Side-chain replacements in a minibinder against a sponge HIRAN domain

The chemical problem at this site was to cover a partly greasy, largely helical surface while accommodating the charged side chains around it. The target was a HIRAN domain-containing protein from Amphimedon queenslandica, and the binder was a 94-residue miniprotein. All structures and binding effects here came from computational prediction, not from measurement.

Target sequence: MATSASSSTMSEFSVQSYIRGYHAYMHMWEPFVGEQIQLKKEPDNPHDRFSVAVEKNGLIVGHIPYNLAPTVSAFLSRPRNSGVAEVTGSKVNRGAGYGLEIPCTYKFYGPKPYIDKLKTIFSNLNCDGVL

Starting binder sequence: MEEDEELKKKLKELKEEVKVAAYLLAKKFPDVDKDELFEFVFGPLIGELGISLEEFKKTGLGLSEEELKEKVEKHKDKYKDIVEFYEMMTSEDD

The predicted pose of the binder on its target:
Amino acid sequence: MATSASSSTMSEFSVQSYIRGYHAYMHMWEPFVGEQIQLKKEPDNPHDRFSVAVEKNGLIVGHIPYNLAPTVSAFLSRPRNSGVAEVTGSKVNRGAGYGLEIPCTYKFYGPKPYIDKLKTIFSNLNCDGVL
Amino acid sequence: MEEDEELKKKLKELKEEVKVAAYLLAKKFPDVDKDELFEFVFGPLIGELGISLEEFKKTGLGLSEEELKEKVEKHKDKYKDIVEFYEMMTSEDD
């Protein structure tokens, strides 16, 4: 093949999850159901080079969970790939030291080959962590 | 106390798997920082254990290069999808 797969049809993929760290930002932001917030890599984060922030109007308002961050950070490395967090409920404390979190759907967009590979990785994460 | 011993055993087994996978990844991506490859594959799992990556890496396993090669070959299919994913997302060419 003389050209890359990046010329493929755009596709999307979603996972249910949480925005972490809300307790640090609750004074700046009150989420509402259906609100979509941009995902942005933090490659200069000294604590996690794969950290992915949830960013509203240039301000960090939360982070993707650690177990998803390397996968999402790598996916977002491609110029045509993108993602948002869509709020699905009110803040919760699930215990176990996570603090306050916002339930959400992470929605990912990109050419179909990249989305298909992302789906495979998330399927593997479910098997290792849940099943 | 017995839960602590079980955690130590699981942590030791995880560290062996990490060394095997790191060797496989380093062989496939010789120009990429080994810590980056290691963190990409295992950062989430180590984080769930409640320890830092630096604390995890301080305890070596003492595997010889030959032992490491054998374990890598035995387990290469286990890590195939994540290796392919990393390659696809970080490739300079589309």

In the starting model, the binder's second and fourth helices made most of the contacts. The second lay against the target's Arg49, Phe50 and Pro70, while the fourth reached from the target's Ala74 across to Tyr114, Lys117 and Ile121. Each variant was made from, and compared with, the best design so far, called the reference.

Given F85I, the first variant was expected to fall far short of the starting design in binding. The binder's Phe85, in the fourth helix, had packed against the target's Thr71, Ala74, Lys117, Leu118 and Ile121. With isoleucine, no reliable binding arrangement emerged. A shorter, branched side chain probably could not substitute for a flat ring bridging neighboring target helices.

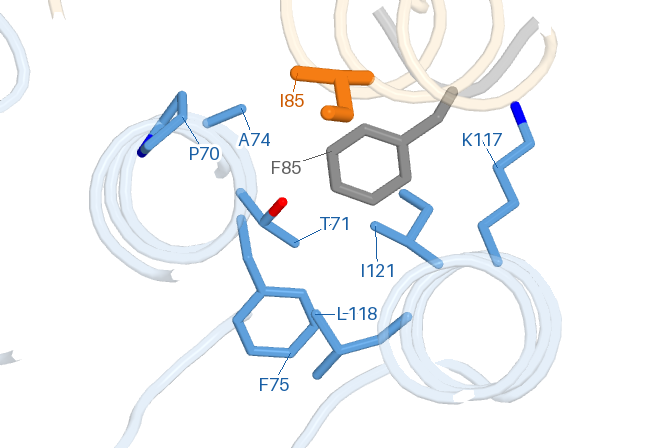
F85I near the target's Thr71, Ala74, Lys117, Leu118 and Ile121, with the old side chain gray, the new one orange and target residues blue. In every panel, a dashed line is a polar contact in that particular model; the text counts only contacts that most of the models share.

L45F was classed as affinity-enhancing in the prediction. Leu45, in the binder's second helix, had no consistent contact with the target, whereas phenylalanine reached the target's Val130, presumably because the larger ring spanned a gap. The binder's Ile46 also settled against the target's Tyr66, and its Asp93 gained a backbone-mediated hydrogen bond with the target's Arg78. This variant became the reference.

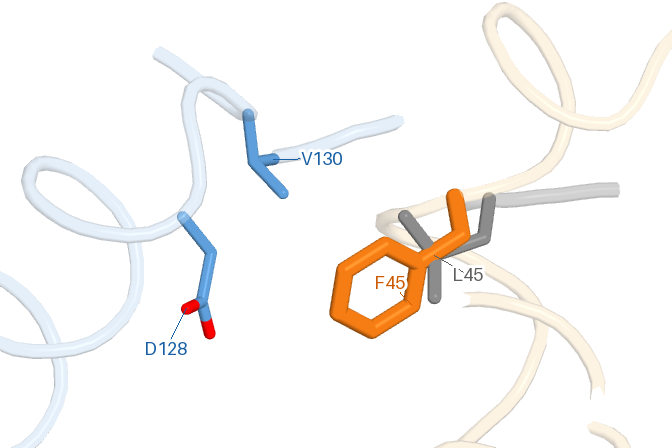
L45F beside the target's Asp128 and Val130.

For M88Y, computed affinity was similar to that of the reference. Methionine and tyrosine at this fourth-helix position both lay against the target's Pro113, Tyr114 and Lys117. There was apparently room for a ring, but it found no new partners, and the replacement was not kept.

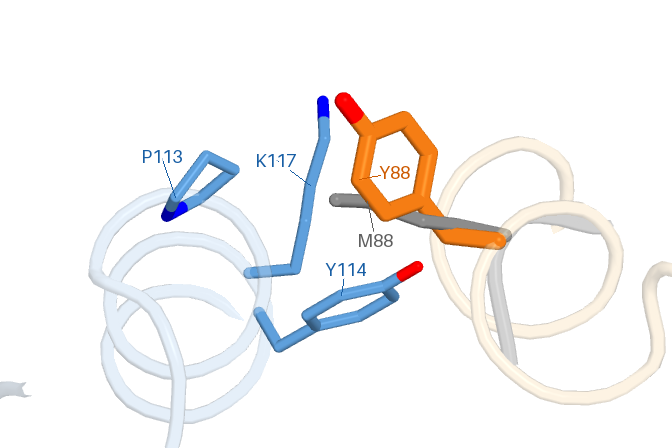
M88Y beside the target's Pro113, Tyr114 and Lys117.

E39R lowered the predicted affinity. Glu39, in the binder's second helix, had formed a salt bridge with the target's Arg49 and rested against its Phe50. Arginine instead paired with the target's Asp48, hydrogen-bonded to the backbone of its Tyr66 and lay against Tyr66 and Pro70.

The binder shifted, and although its Glu48 reached the target's Val130, its Asp33 lost Arg49, its Phe40 left Ala74 and its Phe45 left Val130. Reversing the charge beside Arg49 seemingly cost more than the new contacts repaid.

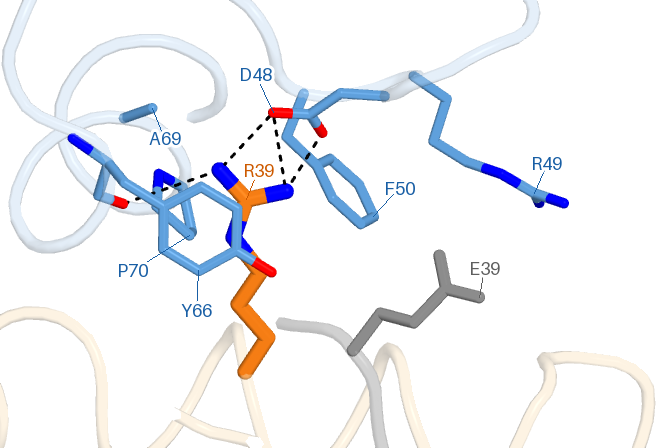
E39R among the target's Asp48, Arg49, Phe50, Tyr66 and Pro70.

With F85I, now on the L45F background, the variant was expected to bind far more weakly than the reference. The ring's contacts with the target's Thr71, Ala74, Lys117, Leu118 and Ile121 again gave way to a complex that could not be modelled with confidence. The added phenylalanine at binder position 45 did not compensate.

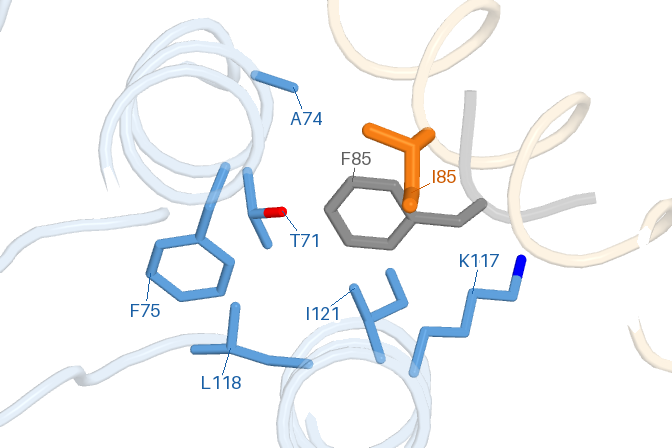
F85I amid the target's Thr71, Ala74, Phe75, Lys117, Leu118 and Ile121.

The prediction for P44T was affinity-reducing. Pro44, in the binder's second helix, had sat against the target's Pro70 and Leu125, while threonine only grazed those residues and Thr71. The binder's Glu48 gained a salt bridge with the target's Arg20, but its Phe40, Phe45 and Ile46 lost the target's Ala74, Val130 and Tyr66, respectively. Proline may have supplied both a compact nonpolar surface and a backbone shape that positioned its neighbors.

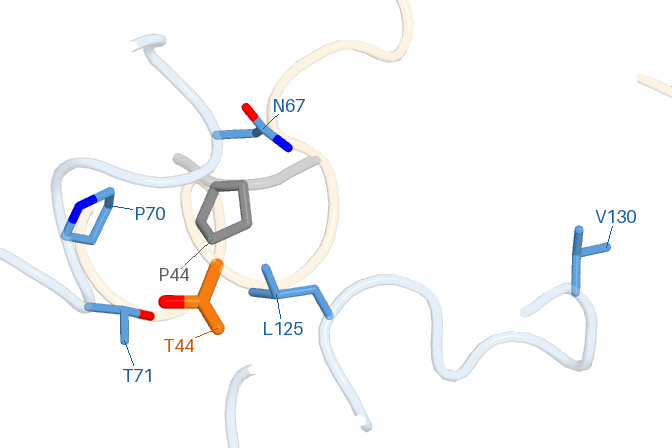
P44T near the target's Pro70, Thr71 and Leu125.

F85A came out with lower computed affinity than the reference. Alanine kept the target's Lys117 and Ile121 but could not reach Thr71, Ala74 or Leu118. The binder's Phe45, Met89 and Asp93 also lost their contacts with the target's Val130, Tyr114 and Arg78, respectively. Removing the ring hurt less here than with isoleucine, so size alone was not the explanation. Alanine suits a helix well, and isoleucine's branch near the backbone may have added a problem of fit.

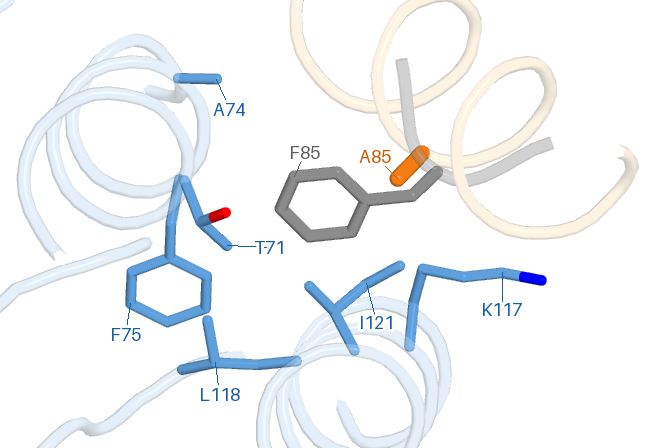
F85A facing the target's Thr71, Ala74, Lys117, Leu118 and Ile121.

M89K weakened binding in the model. Met89, in the binder's fourth helix, had nestled against the target's Ala74, Phe75, Tyr114 and Lys117, whereas lysine contacted Phe50 and Ala74. The binder's Met88 moved from the target's Pro113 and Lys117 toward Phe75 and Arg78, and its Asp81 lost a hydrogen bond to the target's Asn124. A charged tip was probably unwelcome in this largely nonpolar patch.

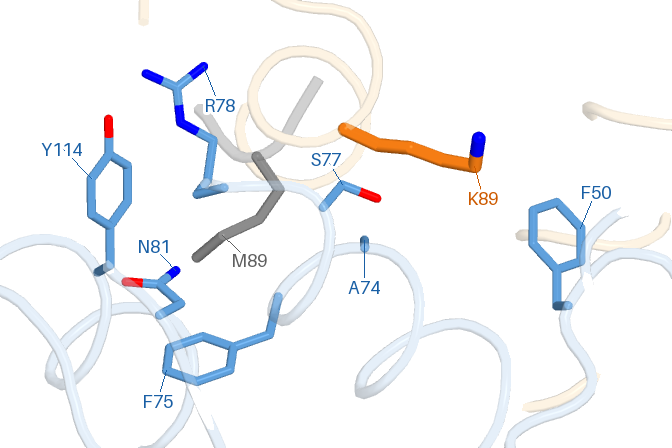
M89K near the target's Phe50, Ala74, Phe75 and Tyr114.

Given M88L, the variant was expected to surpass the reference. Leucine kept the target's Tyr114 and Lys117 and gave up Pro113, while elsewhere the binder's Phe45 gained the target's Leu125 and Asp128. The local contacts did not explain the improvement, though a compact side chain, less flexible than methionine and less bulky than tyrosine, may have let the whole binder seat better. L45F/M88L became the reference.

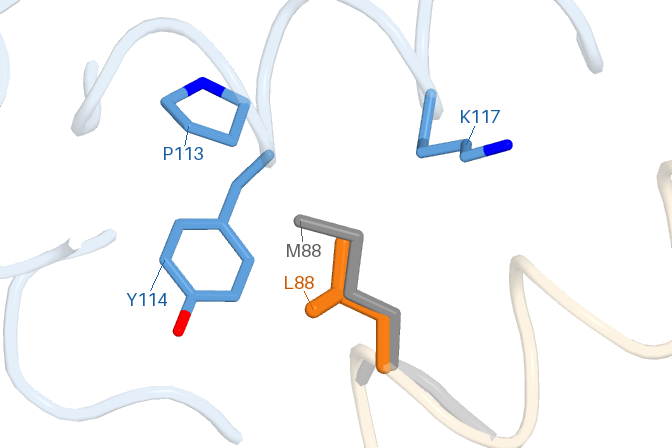
M88L beside the target's Pro113, Tyr114 and Lys117.

E48D was computed to be affinity-reducing. The binder's Glu48, in the second helix, had only brushed the target's Asp128, Gly129 and Val130, and the shorter aspartate made no lasting contact. The binder's Phe45 lost the target's Leu125, and its Ile46 lost Tyr66. A like-charge approach between the binder's Glu17 and the target's Asp128 also disappeared, but any relief was apparently outweighed by the poorer packing.

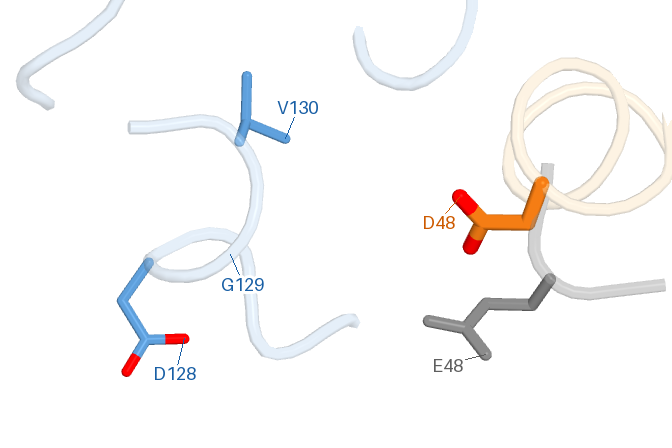
E48D near the target's Asp128, Gly129 and Val130.

For E48L, predicted affinity was lower than that of the reference. Leucine also failed to hold glutamate's light contacts. The binder's Phe45 lost the target's Asp128, although its Met89 gained a backbone-mediated hydrogen bond with the target's Ser77. Since neither charge alone nor a nonpolar side chain sufficed, glutamate's combination of reach and polarity may have mattered at this edge.

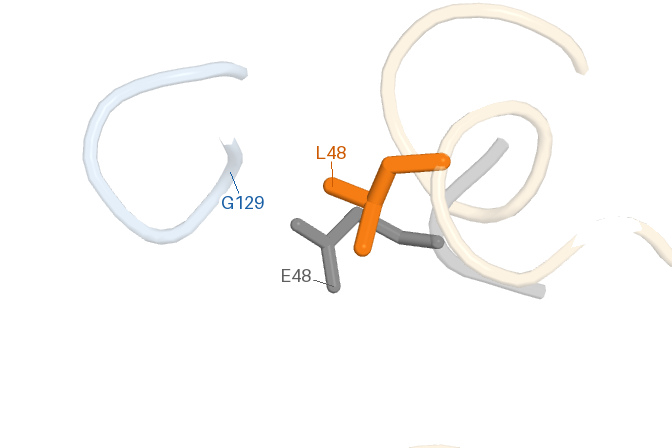
E48L near the target's Gly129, with the old binder superposed on the new pose.

E36A cut the modelled affinity sharply. Glu36, in the binder's second helix, had both lain against the target's Arg49 and formed a salt bridge with it. Alanine still touched the arginine but could not pair with its charge. Farther away, the binder's Phe45 lost the target's Leu125, and its Lys78 lost a salt bridge with the target's Asp128. This suggested that the Arg49 pairing helped orient the entire interface.

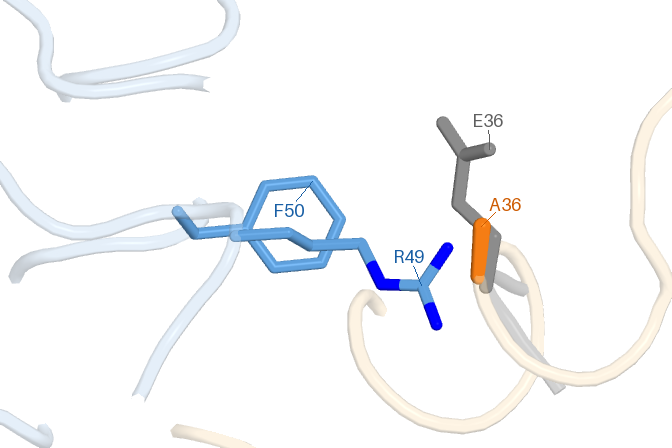
E36A beside the target's Arg49 and Phe50.

With F40L, the variant was expected to fall well below the reference in binding, a large loss. Phe40, in the binder's second helix, had fitted against the target's Phe50, Pro70 and Ala74. With leucine, the model found no dependable placement for the binder. Aromatic rings pack well against both proline and other rings, and leucine probably lacked the necessary breadth.

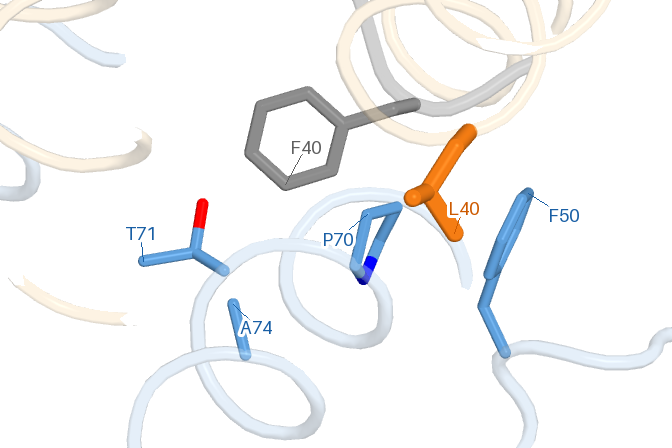
F40L among the target's Phe50, Pro70, Thr71 and Ala74.

M89F was classed as strongly affinity-reducing in the prediction. The binder's Met89 had contacted the target's Ala74, Phe75 and Tyr114, but the phenylalanine variant yielded no trustworthy complex. Taken with the lysine result, this suggested that the patch needed a side chain both uncharged and flexible, with a rigid ring too awkward to fit.

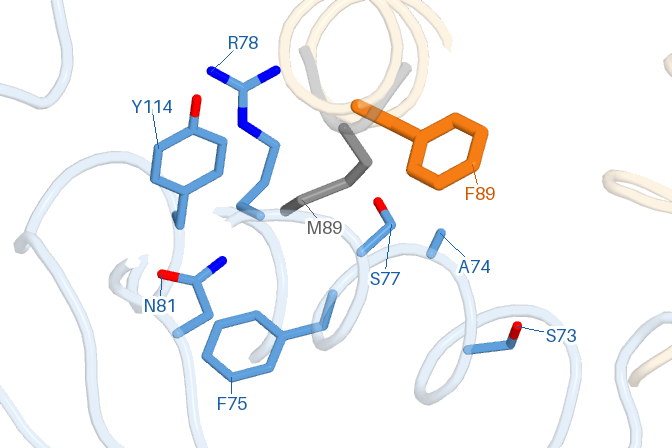
M89F near the target's Ala74, Phe75, Arg78 and Tyr114.

For D33W, computed affinity was far lower than that of the reference. Asp33, in a binder loop just before the second helix, had formed a salt bridge with the target's Arg49. With tryptophan, the binder's position became uncertain. The lost charge, the added bulk or a disturbed loop could each have been responsible.

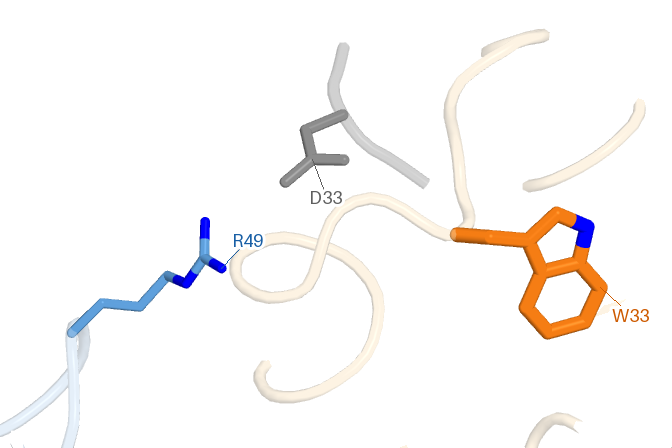
D33W near the target's Arg49, with the variant superposed on the earlier design's pose.

S91E left predicted affinity essentially unchanged. In the binder's tail, serine and glutamate made the same backbone-mediated hydrogen bond with the target's Arg78, which suggested that the side chain mattered little. The binder's Asp93 gained a salt bridge with that arginine to no evident benefit, perhaps because it was exposed to water. The reference was retained.

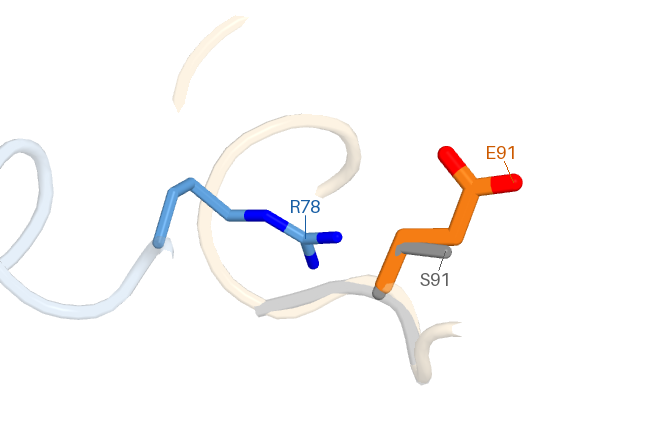
S91E beside the target's Arg78.

Given I46E, the variant was expected to roughly match the reference in binding. Both side chains at this second-helix position lay against the target's Tyr66. Glutamate's methylene groups could plausibly preserve the contact while its charge stayed in solvent. This replacement was not carried forward.

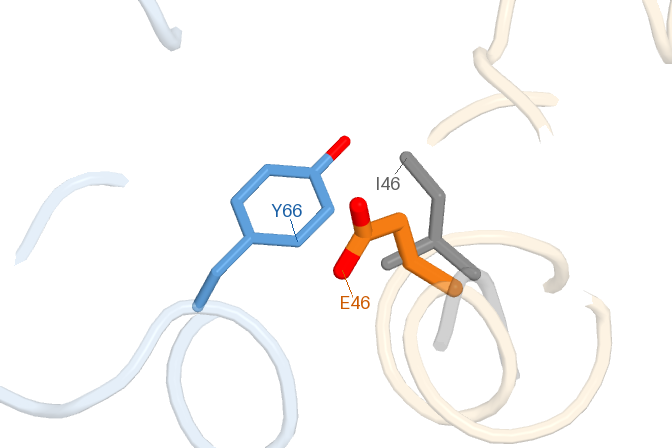
I46E beside the target's Tyr66.

D81A was computed to be affinity-enhancing. Asp81, in the binder's fourth helix, had rested on the target's Thr120 and hydrogen-bonded to its Asn124. Alanine only skimmed those residues and Ile121, but the binder's Ile82 now packed against the target's Ile121. The hydrogen bond may not have repaid the cost of partly burying a carboxylate, and alanine may also have steadied the helix. This variant became the reference.

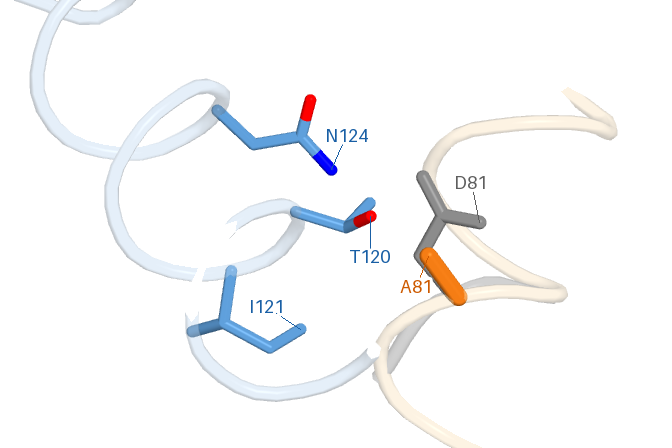
D81A near the target's Thr120, Ile121 and Asn124.

The best design overall was L45F/D81A/M88L. It was predicted to bind far better than the starting design, and its interface was modelled with confidence.

Final binder sequence: MEEDEELKKKLKELKEEVKVAAYLLAKKFPDVDKDELFEFVFGPFIGELGISLEEFKKTGLGLSEEELKEKVEKHKDKYKAIVEFYELMTSEDD

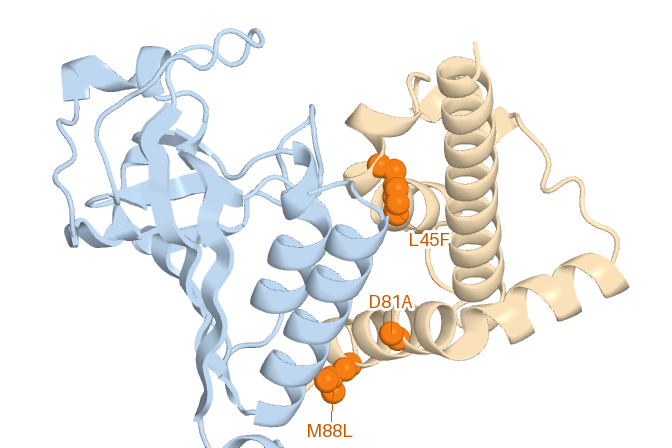
The final complex, with the target pale blue, the binder pale orange and the side chains changed from the start shown as orange spheres.

Overall, the predictions favored a closely fitted nonpolar center on the binder: Phe40 against the target's Phe50 and Pro70, Phe85 between its Ala74 and Ile121, and flexible Met89 against its Phe75 and Tyr114. Beside these, they favored the binder's Pro44, a ring at position 45 reaching the target's Leu125 and Val130, leucine at 88 and a small, neutral residue at 81. The target's Arg49 was best met by the binder's acidic Asp33, Glu36 and Glu39. Glutamate was preferred at binder position 48, while 46 and 91 tolerated added charge.

The changes to avoid, by the same predictions, were swapping the rings at binder positions 40 or 85 for smaller aliphatic groups, putting lysine or phenylalanine at 89, replacing Pro44 with threonine, shortening Glu48 or making it nonpolar, and removing or reversing the negative charges around the target's Arg49.